# Substitutions at the interface of an antibody Fv and an IS200/IS605 family transposase

## The starting complex

The starting design is an antibody Fv whose two variable domains, VH and VL, both rest against a bacterial IS200/IS605 family transposase. All structures and binding effects described here come from computation, not experiment.

Target sequence: MPHRSFSKIYLHITWHTKENRPLIDQKSLKSLQQLVRIRCEIEREVQFITFGGYQNYVHLAVKIPPTLNISKWIGEIKGYTSHELTTRTQTKQFSWQEGYGVVSFSSRDFNMIVNYVENQEEHHQSNNLFDNLEKITE

Starting design: VH: EVQLVESGGGLVQPGGSLRLSCAASGFEFFIYYMHWVRQAPGKGLEWVGWIRIYNGKTDYADSVKGRFTISADTSKNTAYLQMNSLRAEDTAVYYCARLQGADEYWGQGTLVTVSS VL: DIQMTQSPSSLSASVGDRVTITCRASQDIIEFLAWYQQKPGKAPKLLIYSADRLESGVPSRFSGSGSGTDFTLTISSLQPEDFATYYCQQRFSTRYTFGQGTKVEIK

Folding the sequences together gives this model.
């Protein structure tokens, strides 16, 4: 019988378009959401929570198992979504910038994080951005 | 151990109301969607609706929208299906389920019979 | 809503037969498709999720394939315990829908 440990790991993940170009419109954002969601669902013990974005970057909230190689997994998502979006829209100029930001969050902050991710246009229009969630550089 | 246990089924007259419960245990109830799925006798599976536990958002099949309401009580780890204006075609076994990729769980089902 | 159409509605087969059931979605659902097995008086049992991923504890004779709109469940060598009704389900939209079912009966 496998020995099971307790694990509760929530991540907020963000990454940007190449050179922060505003390549994401409402249609491509909807496509990206579904492409990211299926990549989460095929990973054992990964739970997709929500996804959002604004013009030049995206946010993903997710629950992960402790065994997930986060950097490899994010790279696979970025490669998959770039390829699929380019293929489906015949857009040769869409690409992601190297790198990503990852911050953990607690169940206490769950609603705040979900609302922030899902309402990206409103937060940018009101200049109400959470610095710790926007960071992608060391 | 994840468990989902439905209760509250029974016989009810057309036009009546009934509330089903789905008691959950063995997982963090707050972060999940809870689904209701029904199956009329001798028929296929029909999705009824879901609730997003942490914010209370819901969605429903057209066949029940306006008559059925899904709710949850996080202090009791319980989801509810309030069924109003019941019709004979609502006769079914009702399941609650946590439908999420590979990590999926179903209750045992509870029978609702709408008959004069 | 996304309509899910299964084919055939029923089939008869012998133990050892290869069985193929198809499911067609009314629009592109990527790989957001699940397959269920249901026996009389029991809750549905998940077999395949995300089109081709085998659920834990499901025998390897079951396999799923497809993407977009056309999906297939295959039982490579039918066993006595596999006589049941099978359903596909899409999870692409927020309003999930099931196929009408395929009953697999003993010949």
């Amino acid at each position: 019988m496998p020995h099971r440990s307790f694990s509760k790991i929530y991540l907020h993940i963000t990454w940007h378009t190449k050179e922060n170009r505003p390549l994401i419109d409402q249609k491509s954002l909807k496509s990206l959401q579904q492409l990211v969601r299926i990549r989460c669902e095929i990973e054992r013990e990964v739970q997709f929570i929500t996804f959002g974005g604004y013009q030049n970057y995206v946010h993903l909230a997710v629950k992960i198992p402790p065994t997930l190689n986060i950097s490899k997994w994010i790279g696979e998502i970025k490669g998959y979504t770039s390829h699929e979006l380019t293929t489906r829209t015949q857009t040769k100029q869409f690409s992601w910038q190297e790198g990503y930001g990852v911050v953990s969050f607690s169940s206490r902050d769950f609603n705040m994080i979900v609302n922030y991710v899902e309402n990206q246009e409103e937060h940018h229009q009101s200049n109400n951005l959470f610095d710790n969630l926007e960071k992608i550089t060391e | 151990e994840v468990q989902l246990v439905e209760s509250g089924g029974g016989l009810v007259q057309p036009g009546g109301s009934l509330r089903l419960s789905c008691a959950a245990s063995g997982f963090e109830f707050f972060i999940y969607y809870m689904h209701w799925v029904r199956q009329a006798p001798g028929k296929g599976l029909e999705w009824v609706g879901w609730i997003r536990i942490y914010n209370g958002k819901t969605d429903y099949a057209d066949s029940v929208k306006g008559r059925f309401t899904i709710s949850a009580d996080t202090s009791k780890n319980t989801a509810y299906l309030q069924m109003n204006s019941l019709r004979a075609e609502d006769t079914a076994v009702y399941y609650c389920a946590r439908l999420q990729g590979a990590d999926e769980y179903w209750g045992q089902g509870t029978l609702v019979t709408v008959s004069s | 809503d996304i309509q899910m159409t299964q084919s055939p509605s029923s089939l008869s087969a012998s133990v050892g037969d290869r069985v193929t059931i198809t499911c067609r979605a009314s629009q592109d659902i990527i790989e957001f498709l699940a397959w269920y097995q249901q026996k009389p008086g029991k809750a549905p049992k998940l077999l395949i999720y995300s089109a081709d991923r085998l659920e834990s504890g499901v025998p390897s004779r079951f396999s799923g394939s497809g993407s977009g709109t056309d999906f297939t469940l295959t039982i490579s060598s039918l066993q006595p315990e596999d006589f049941a009704t099978y359903y596909c389900q899409q999870r692409f939209s927020t309003r999930y829908t099931f196929g009408q079912g395929t009953k697999v009966e003993i010949k």

Numbering is sequential along each chain rather than by an antibody convention. Binder residues carry VH or VL, and unprefixed residues belong to the target.

VL lies along a target helix. VL Ile30, VL Glu31 and VL Phe32 of CDR-L1 cover Gln34, Arg37 and Ile38, while the CDR-L3 backbone hydrogen-bonds to Gln34 and Arg37. VL Arg53 rests on Ile42, and VL Asp28 pairs with Arg88.

VH spans strands and a second helical surface. VH Glu28 engages Lys8 and Tyr10, and VH Phe30, VH Ile31 and VH Tyr54 gather around Phe110. VH Tyr32 and VH Gln100 lie against Gln47, and VH Arg52 binds Glu118 and the Ile49 backbone.

Each step is compared with the baseline, the best design up to that point.

## The Arg44 loop and the adjoining helix

Step 1 assesses VH Phe30His + VH Asp103Glu + VL Tyr49Thr, and the binder is predicted to underperform the baseline. VH His30 still meets Phe110, but with a smaller, more polar ring. VH Glu103 reaches a salt bridge with Arg44 while also approaching the like charge of Glu45. VL Thr49 gives up the tyrosine's faint contacts, and VL Phe32 slips off Gln34 and Arg37. Lost packing and repulsion may outweigh the new ion pair, and the starting design is kept.

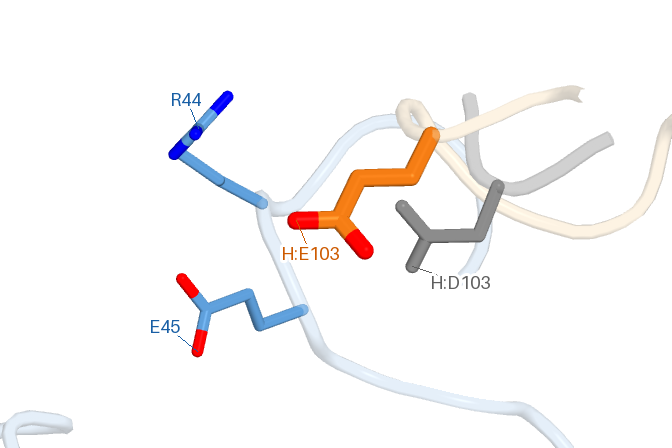
VH Asp103Glu beside Arg44 and Glu45, with the old side chain in gray, the new one in orange and target residues in blue. In every panel, a dashed line is a polar contact in that particular model; the text counts only contacts that most of the models share.

In step 2, the VL Glu31Leu form is predicted to perform better against the target than the baseline. Both side chains pack on Ile38, so the likely difference is chemical. A carboxylate pays to shed water beside an aliphatic residue, whereas leucine benefits from being buried there. VL Leu31 is carried forward.

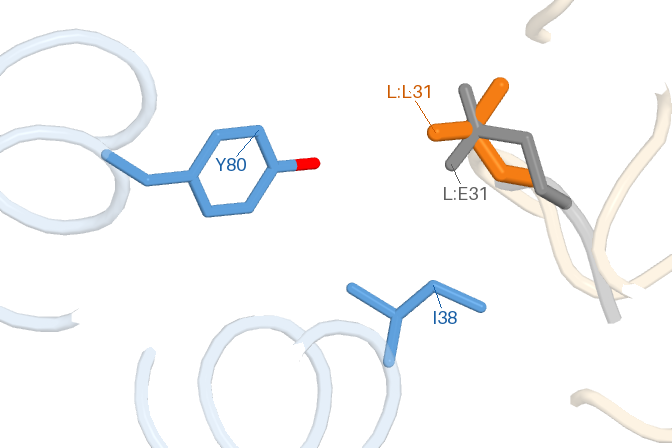
VL Glu31Leu with Ile38 and Tyr80.

## The Gln34–Ile42 helix and the Gln47 strand

For step 3, VH Gln100Leu + VL Phe32Tyr, the prediction is much worse. VH Leu100 stays against Gln47 but cannot make the glutamine's hydrogen bonds to that residue and the Phe48 backbone. VL Tyr32 keeps the ring's packing and adds hydrogen bonds to Arg37 and the backbone of Gln34 and Ile38, while the VL Phe92 backbone loses its bond to Gln34. The new polar contacts evidently do not offset the costs, which could arise from either substitution.

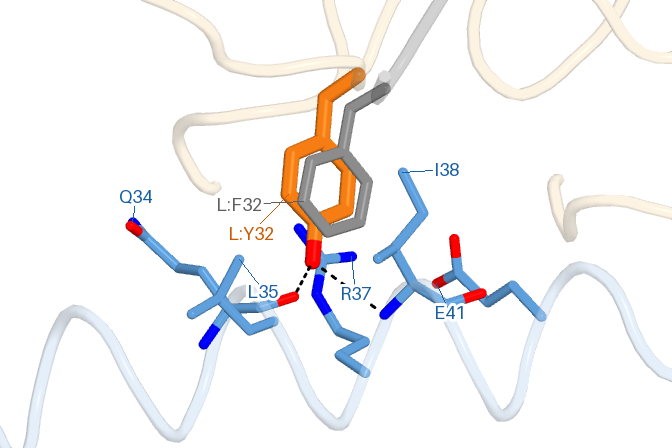
VL Phe32Tyr with Gln34, Leu35, Arg37, Ile38 and Glu41.

With VL Phe32Gln + VL Tyr49Trp in step 4, the binder falls short of the baseline in the model. Where the phenyl ring covers Gln34, Arg37 and Ile38, VL Gln32 reaches only Ile38. VL Trp49 gains packing on Ile42, but VL Arg53 leaves that residue and VL Leu31 leaves Ile38. Despite some new contacts elsewhere, the helix appears less well covered.

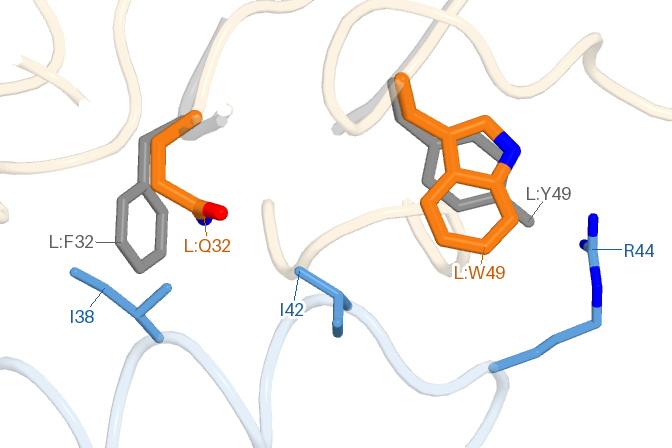
VL Phe32Gln + VL Tyr49Trp with Ile38, Ile42 and Arg44, the old binder superposed on the new pose.

The step 5 form, VH Tyr32Phe + VL Arg91Lys + VL Phe92Tyr, is computed to perform better than the baseline. VH Phe32 lies on Gln47 as the tyrosine does. VL Lys91 and VL Tyr92 preserve the CDR-L3 hydrogen bonds, as expected for bonds made by the main chain. VH Arg52 gains a bond to the Ile49 backbone, and VL Ile30 loses touch with Leu35. These small shifts do not clearly explain the gain, and all three substitutions enter the baseline together.

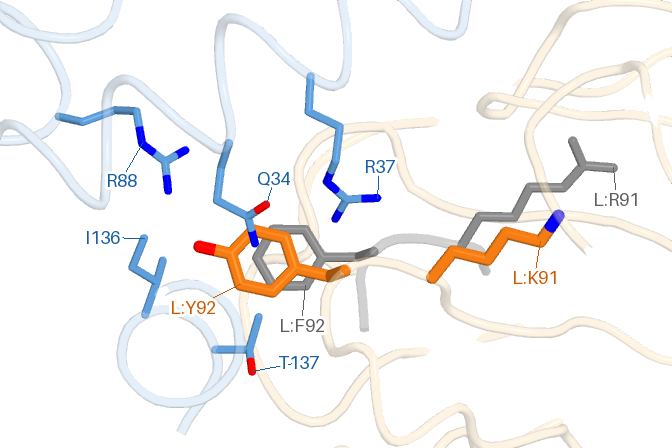
VL Arg91Lys + VL Phe92Tyr with Gln34, Arg37 and Arg88.

In a word, the prediction for step 6, VH Gln100Trp + VL Phe32Leu + VL Arg53Tyr, is worse. VH Trp100 trades Gln47 for Arg37 and Phe48, VL Leu32 loses Arg37, and VL Tyr53 keeps the contact with Ile42. VL Ile30 regains Leu35 and VL Ser50 bonds to Glu41, but the rearranged interface seems a poorer fit overall.

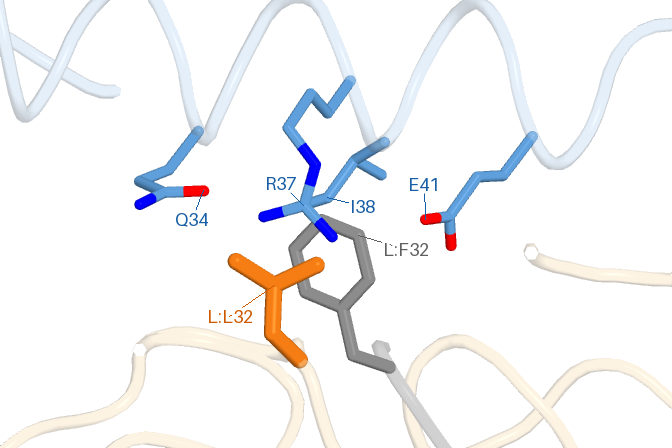
VL Phe32Leu with Gln34, Arg37, Ile38 and Glu41.

Step 7 assesses VH Asp103Gln + VL Phe32Leu, and the binder is expected to perform like the baseline. VL Leu32 again holds Gln34 and Ile38 without Arg37. VH Gln103 only grazes Arg44 and Glu45, but it removes a negative charge near the latter. VH Ala102 now packs on Arg44, VL Ile30 on Ile38, and VL Ser50 bonds to Glu41. Gains and losses may cancel, and neither substitution is kept.

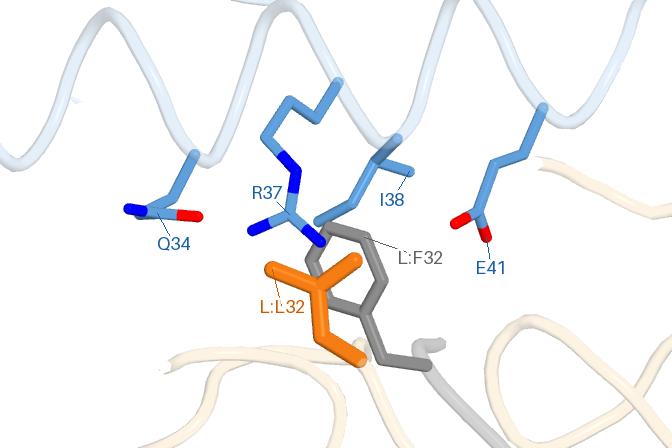
VL Phe32Leu in the step 7 design, with Gln34, Arg37, Ile38 and Glu41.

In step 8, the form carrying VH Gln100Trp alone is predicted to perform worse than the baseline. The indole keeps Gln47 and adds Phe48, so lost packing is not the explanation. As with leucine in step 3, a largely nonpolar group replaces an amide that can hydrogen-bond to this strand, which may make it a poorer partner.

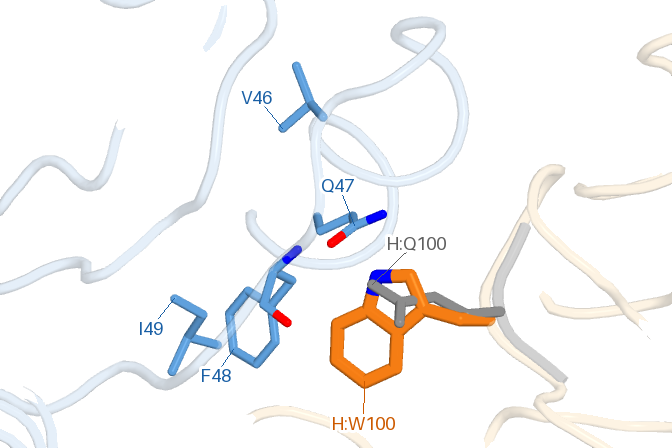
VH Gln100Trp with Val46, Gln47, Phe48 and Ile49.

Step 9 isolates VL Phe32Leu, and the computed outcome is much worse. Leucine here retains Ile38 but loses both Gln34 and Arg37. Hydrophobicity alone seems insufficient, perhaps because a flat ring can also lie along the glutamine and arginine side chains. The milder results of steps 6 and 7 suggest that accompanying substitutions can cushion this loss, and that effects do not simply add.

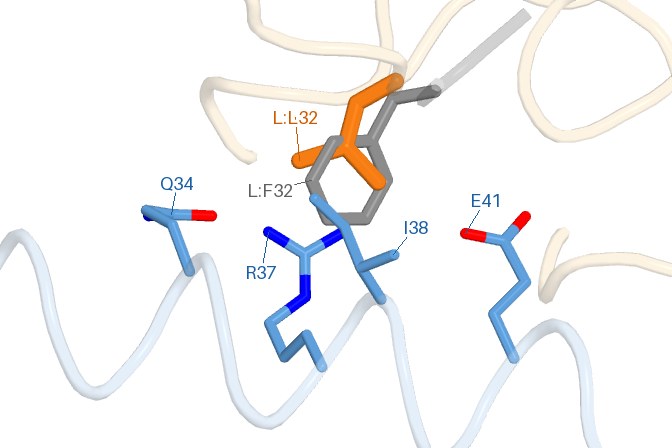
VL Phe32Leu as a single substitution, with Gln34, Arg37, Ile38 and Glu41.

## Surfaces facing CDR-H1 and CDR-L1

With VH Glu28Asp in step 10, the binder is predicted to match the baseline. Aspartate keeps the salt bridge to Lys8 and the hydrogen bond to Tyr10. Being shorter, it loses the packing on Lys8 and a further salt bridge that glutamate makes with Lys63 in the baseline. Those extra contacts appear dispensable, though VH Glu28 stays.

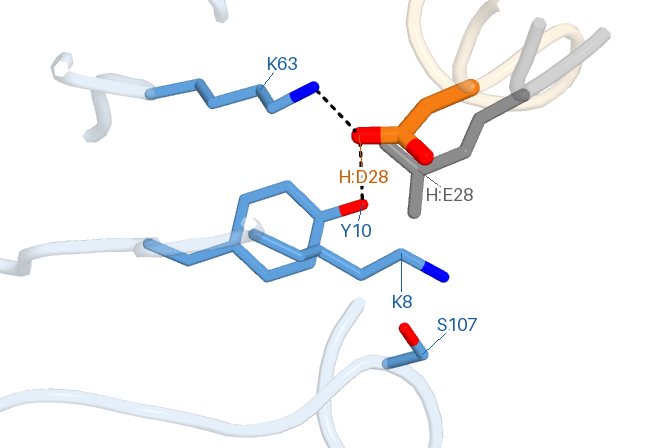
VH Glu28Asp with Lys8, Tyr10, Lys63 and Ser107.

Against the target, the VL Ile30Leu + VL Phe32Leu form of step 11 performs worse than the baseline in the model. VL Leu30 extends its packing from Arg88 to Gln34, Leu35 and Ile38, and VL Leu32 this time reaches all of the phenylalanine's partners. The one contact lost is between VH Gln100 and Gln47. The contacts explain the decline poorly, although leucine may touch the same residues without fitting them as closely as a ring.

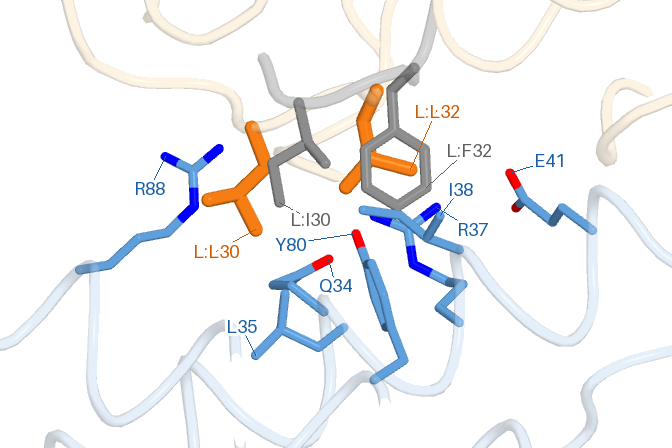
VL Ile30Leu + VL Phe32Leu with Gln34, Leu35, Arg37, Ile38 and Arg88.

Step 12, VL Phe32Ser + VL Leu54Met + VL Ser93Arg, is summed up by a prediction of much worse. VL Ser32 scarcely reaches Ile38, and VL Leu31 loses that residue too. VL Met54 makes no lasting contact, VL Arg93 only brushes Gln34 and Arg37, and VL Arg53 moves near the like charge of Arg39. Uncovering the helix is a plausible cause, consistent with step 9.

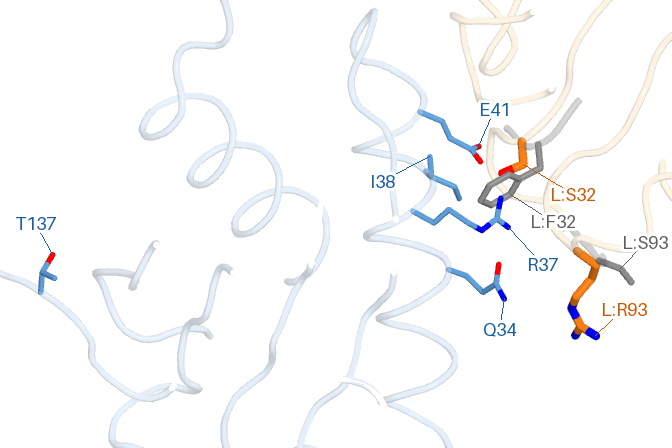
VL Phe32Ser + VL Ser93Arg with Gln34, Arg37, Ile38 and Glu41.

Step 13 assesses VH Ile31Trp + VH Tyr33Phe + VL Arg53Leu, and the binder is predicted to underperform the baseline by a wide margin. In the baseline, VH Ile31 packs on Tyr10 and Phe110, VL Arg53 rests on Ile42, and VH Tyr33 has no stable partner. The variant cannot be placed reliably on the target, so its contacts are unknown. Crowding by tryptophan is possible but remains conjecture.

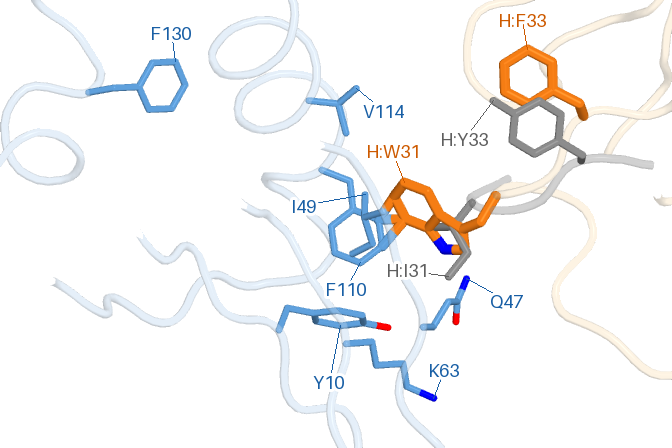
VH Ile31Trp + VH Tyr33Phe with Tyr10, Gln47, Lys63, Phe110 and Val114.

## The Arg44 loop and the flanking contacts

In step 14, the VH Tyr33Asp + VH Asp103Gln form is expected to perform better than the baseline. Neither residue at VH position 33 holds a contact with the target. VH Gln103 hydrogen-bonds to the Arg44 backbone, where aspartate merely skirts Glu45, and VH Ala102 packs on Arg44. Meanwhile VH Arg52 releases Ile49 and Glu118, and VH Gln100 leaves Gln47. A neutral amide may suit this loop of mixed charge, but its contribution is not isolated. Both substitutions are carried forward.

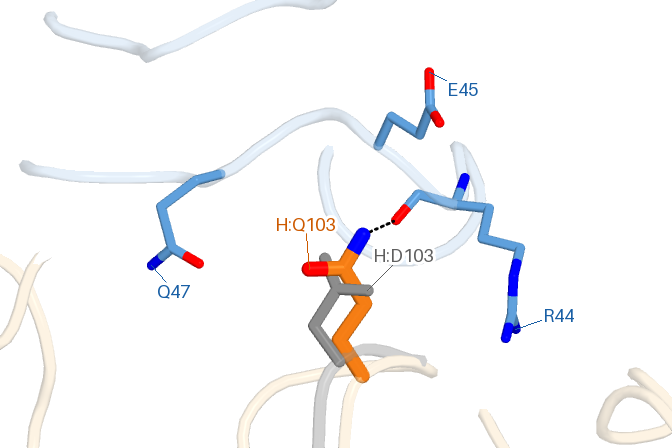
VH Asp103Gln with Arg44, Glu45 and Gln47.

For step 15, VH Gln103Asp + VL Tyr92Phe, the one-word prediction is neutral. Both substitutions restore starting residues. VH Asp103 exchanges the backbone hydrogen bond for a salt bridge with Arg44, VL Phe92 keeps the tyrosine's contacts, and VH Gln100 returns to Gln47 with a hydrogen bond. This cautions against crediting the earlier gains to VH Gln103 or VL Tyr92 alone. The baseline is unchanged.

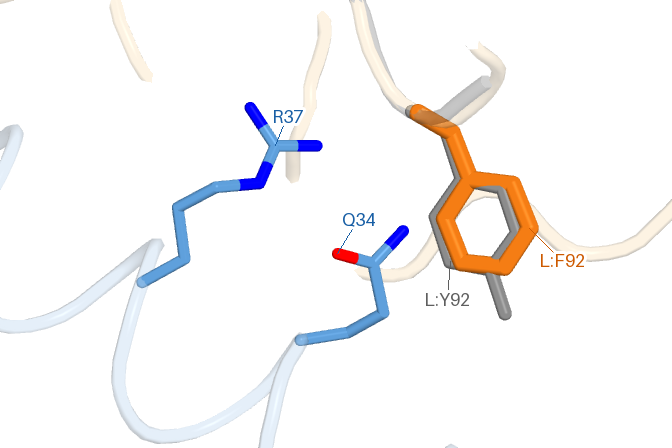
VL Tyr92Phe with Gln34 and Arg37.

With VL Ser56Arg in step 16, the binder is computed to perform like the baseline. Serine is only in marginal contact with Arg44, and arginine brings a like charge close to it. Solvent may screen the repulsion at this apparently peripheral position. The substitution is not kept.

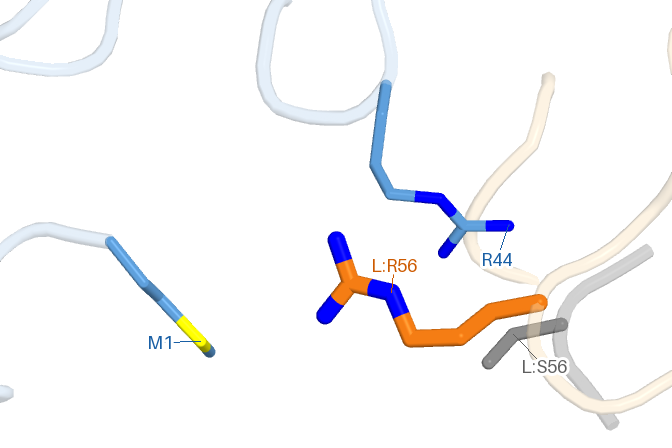
VL Ser56Arg with Met1 and Arg44.

In step 17, the VH Phe30Lys + VL Phe32Trp form is predicted to perform far worse than the baseline. VH Lys30 still lies against Phe110 but replaces a ring with a charged chain. VL Trp32 hydrogen-bonds to Gln34 and extends its packing to Glu41. However, the VL Tyr92 backbone loses Arg37, and VH Glu28 loses its salt bridge with Lys8. Like tyrosine in step 3, the larger ring may disturb CDR-L3, although the lysine could also be responsible.

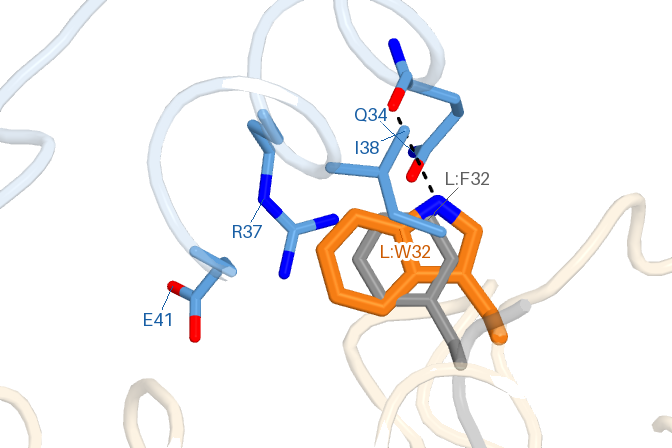
VL Phe32Trp with Gln34, Arg37, Ile38 and Glu41.

## The resulting complex

The best design is that of step 14, which has a confidently modelled interface and is predicted to bind far better than the start. It carries VH Tyr32Phe + VH Tyr33Asp + VH Asp103Gln + VL Glu31Leu + VL Arg91Lys + VL Phe92Tyr.

Final design: VH: EVQLVESGGGLVQPGGSLRLSCAASGFEFFIFDMHWVRQAPGKGLEWVGWIRIYNGKTDYADSVKGRFTISADTSKNTAYLQMNSLRAEDTAVYYCARLQGAQEYWGQGTLVTVSS VL: DIQMTQSPSSLSASVGDRVTITCRASQDIILFLAWYQQKPGKAPKLLIYSADRLESGVPSRFSGSGSGTDFTLTISSLQPEDFATYYCQQKYSTRYTFGQGTKVEIK

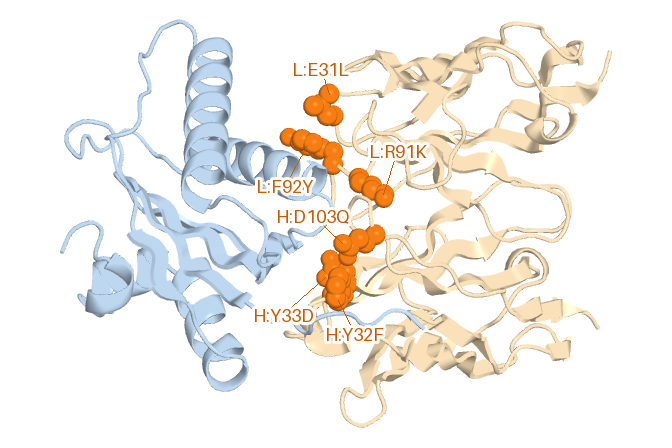
The whole final complex, with the target in pale blue, the binder in pale orange and side chains that differ from the start as orange spheres.

## What the target wants from a binder

On the Gln34–Ile42 helix, the predictions favor nonpolar cover: leucine at VL position 31 against Ile38, and phenylalanine at VL position 32 across Gln34, Arg37 and Ile38. No design replacing that ring, whether with a smaller, larger or more polar residue, improves on its baseline. The CDR-L3 backbone bonds to Gln34 and Arg37 appear worth preserving, and they tolerate conservative side-chain changes.

Around Phe110, the favored designs keep hydrophobic or aromatic residues at VH positions 30, 31 and 54, although this region is varied only in combinations. Either acid serves at VH position 28, facing Lys8 and Tyr10. Near Gln47, glutamine at VH position 100 is preferred to tryptophan and possibly to leucine. The Arg44 loop accepts glutamine or aspartate at VH position 103, and the final model also pairs VL Glu55 with Arg44 and VL Asp28 with Arg88.

The predictions argue against burying an acid on Ile38, shrinking the ring at VL position 32, and adding bulk or hydrogen bonds at the expense of existing contacts.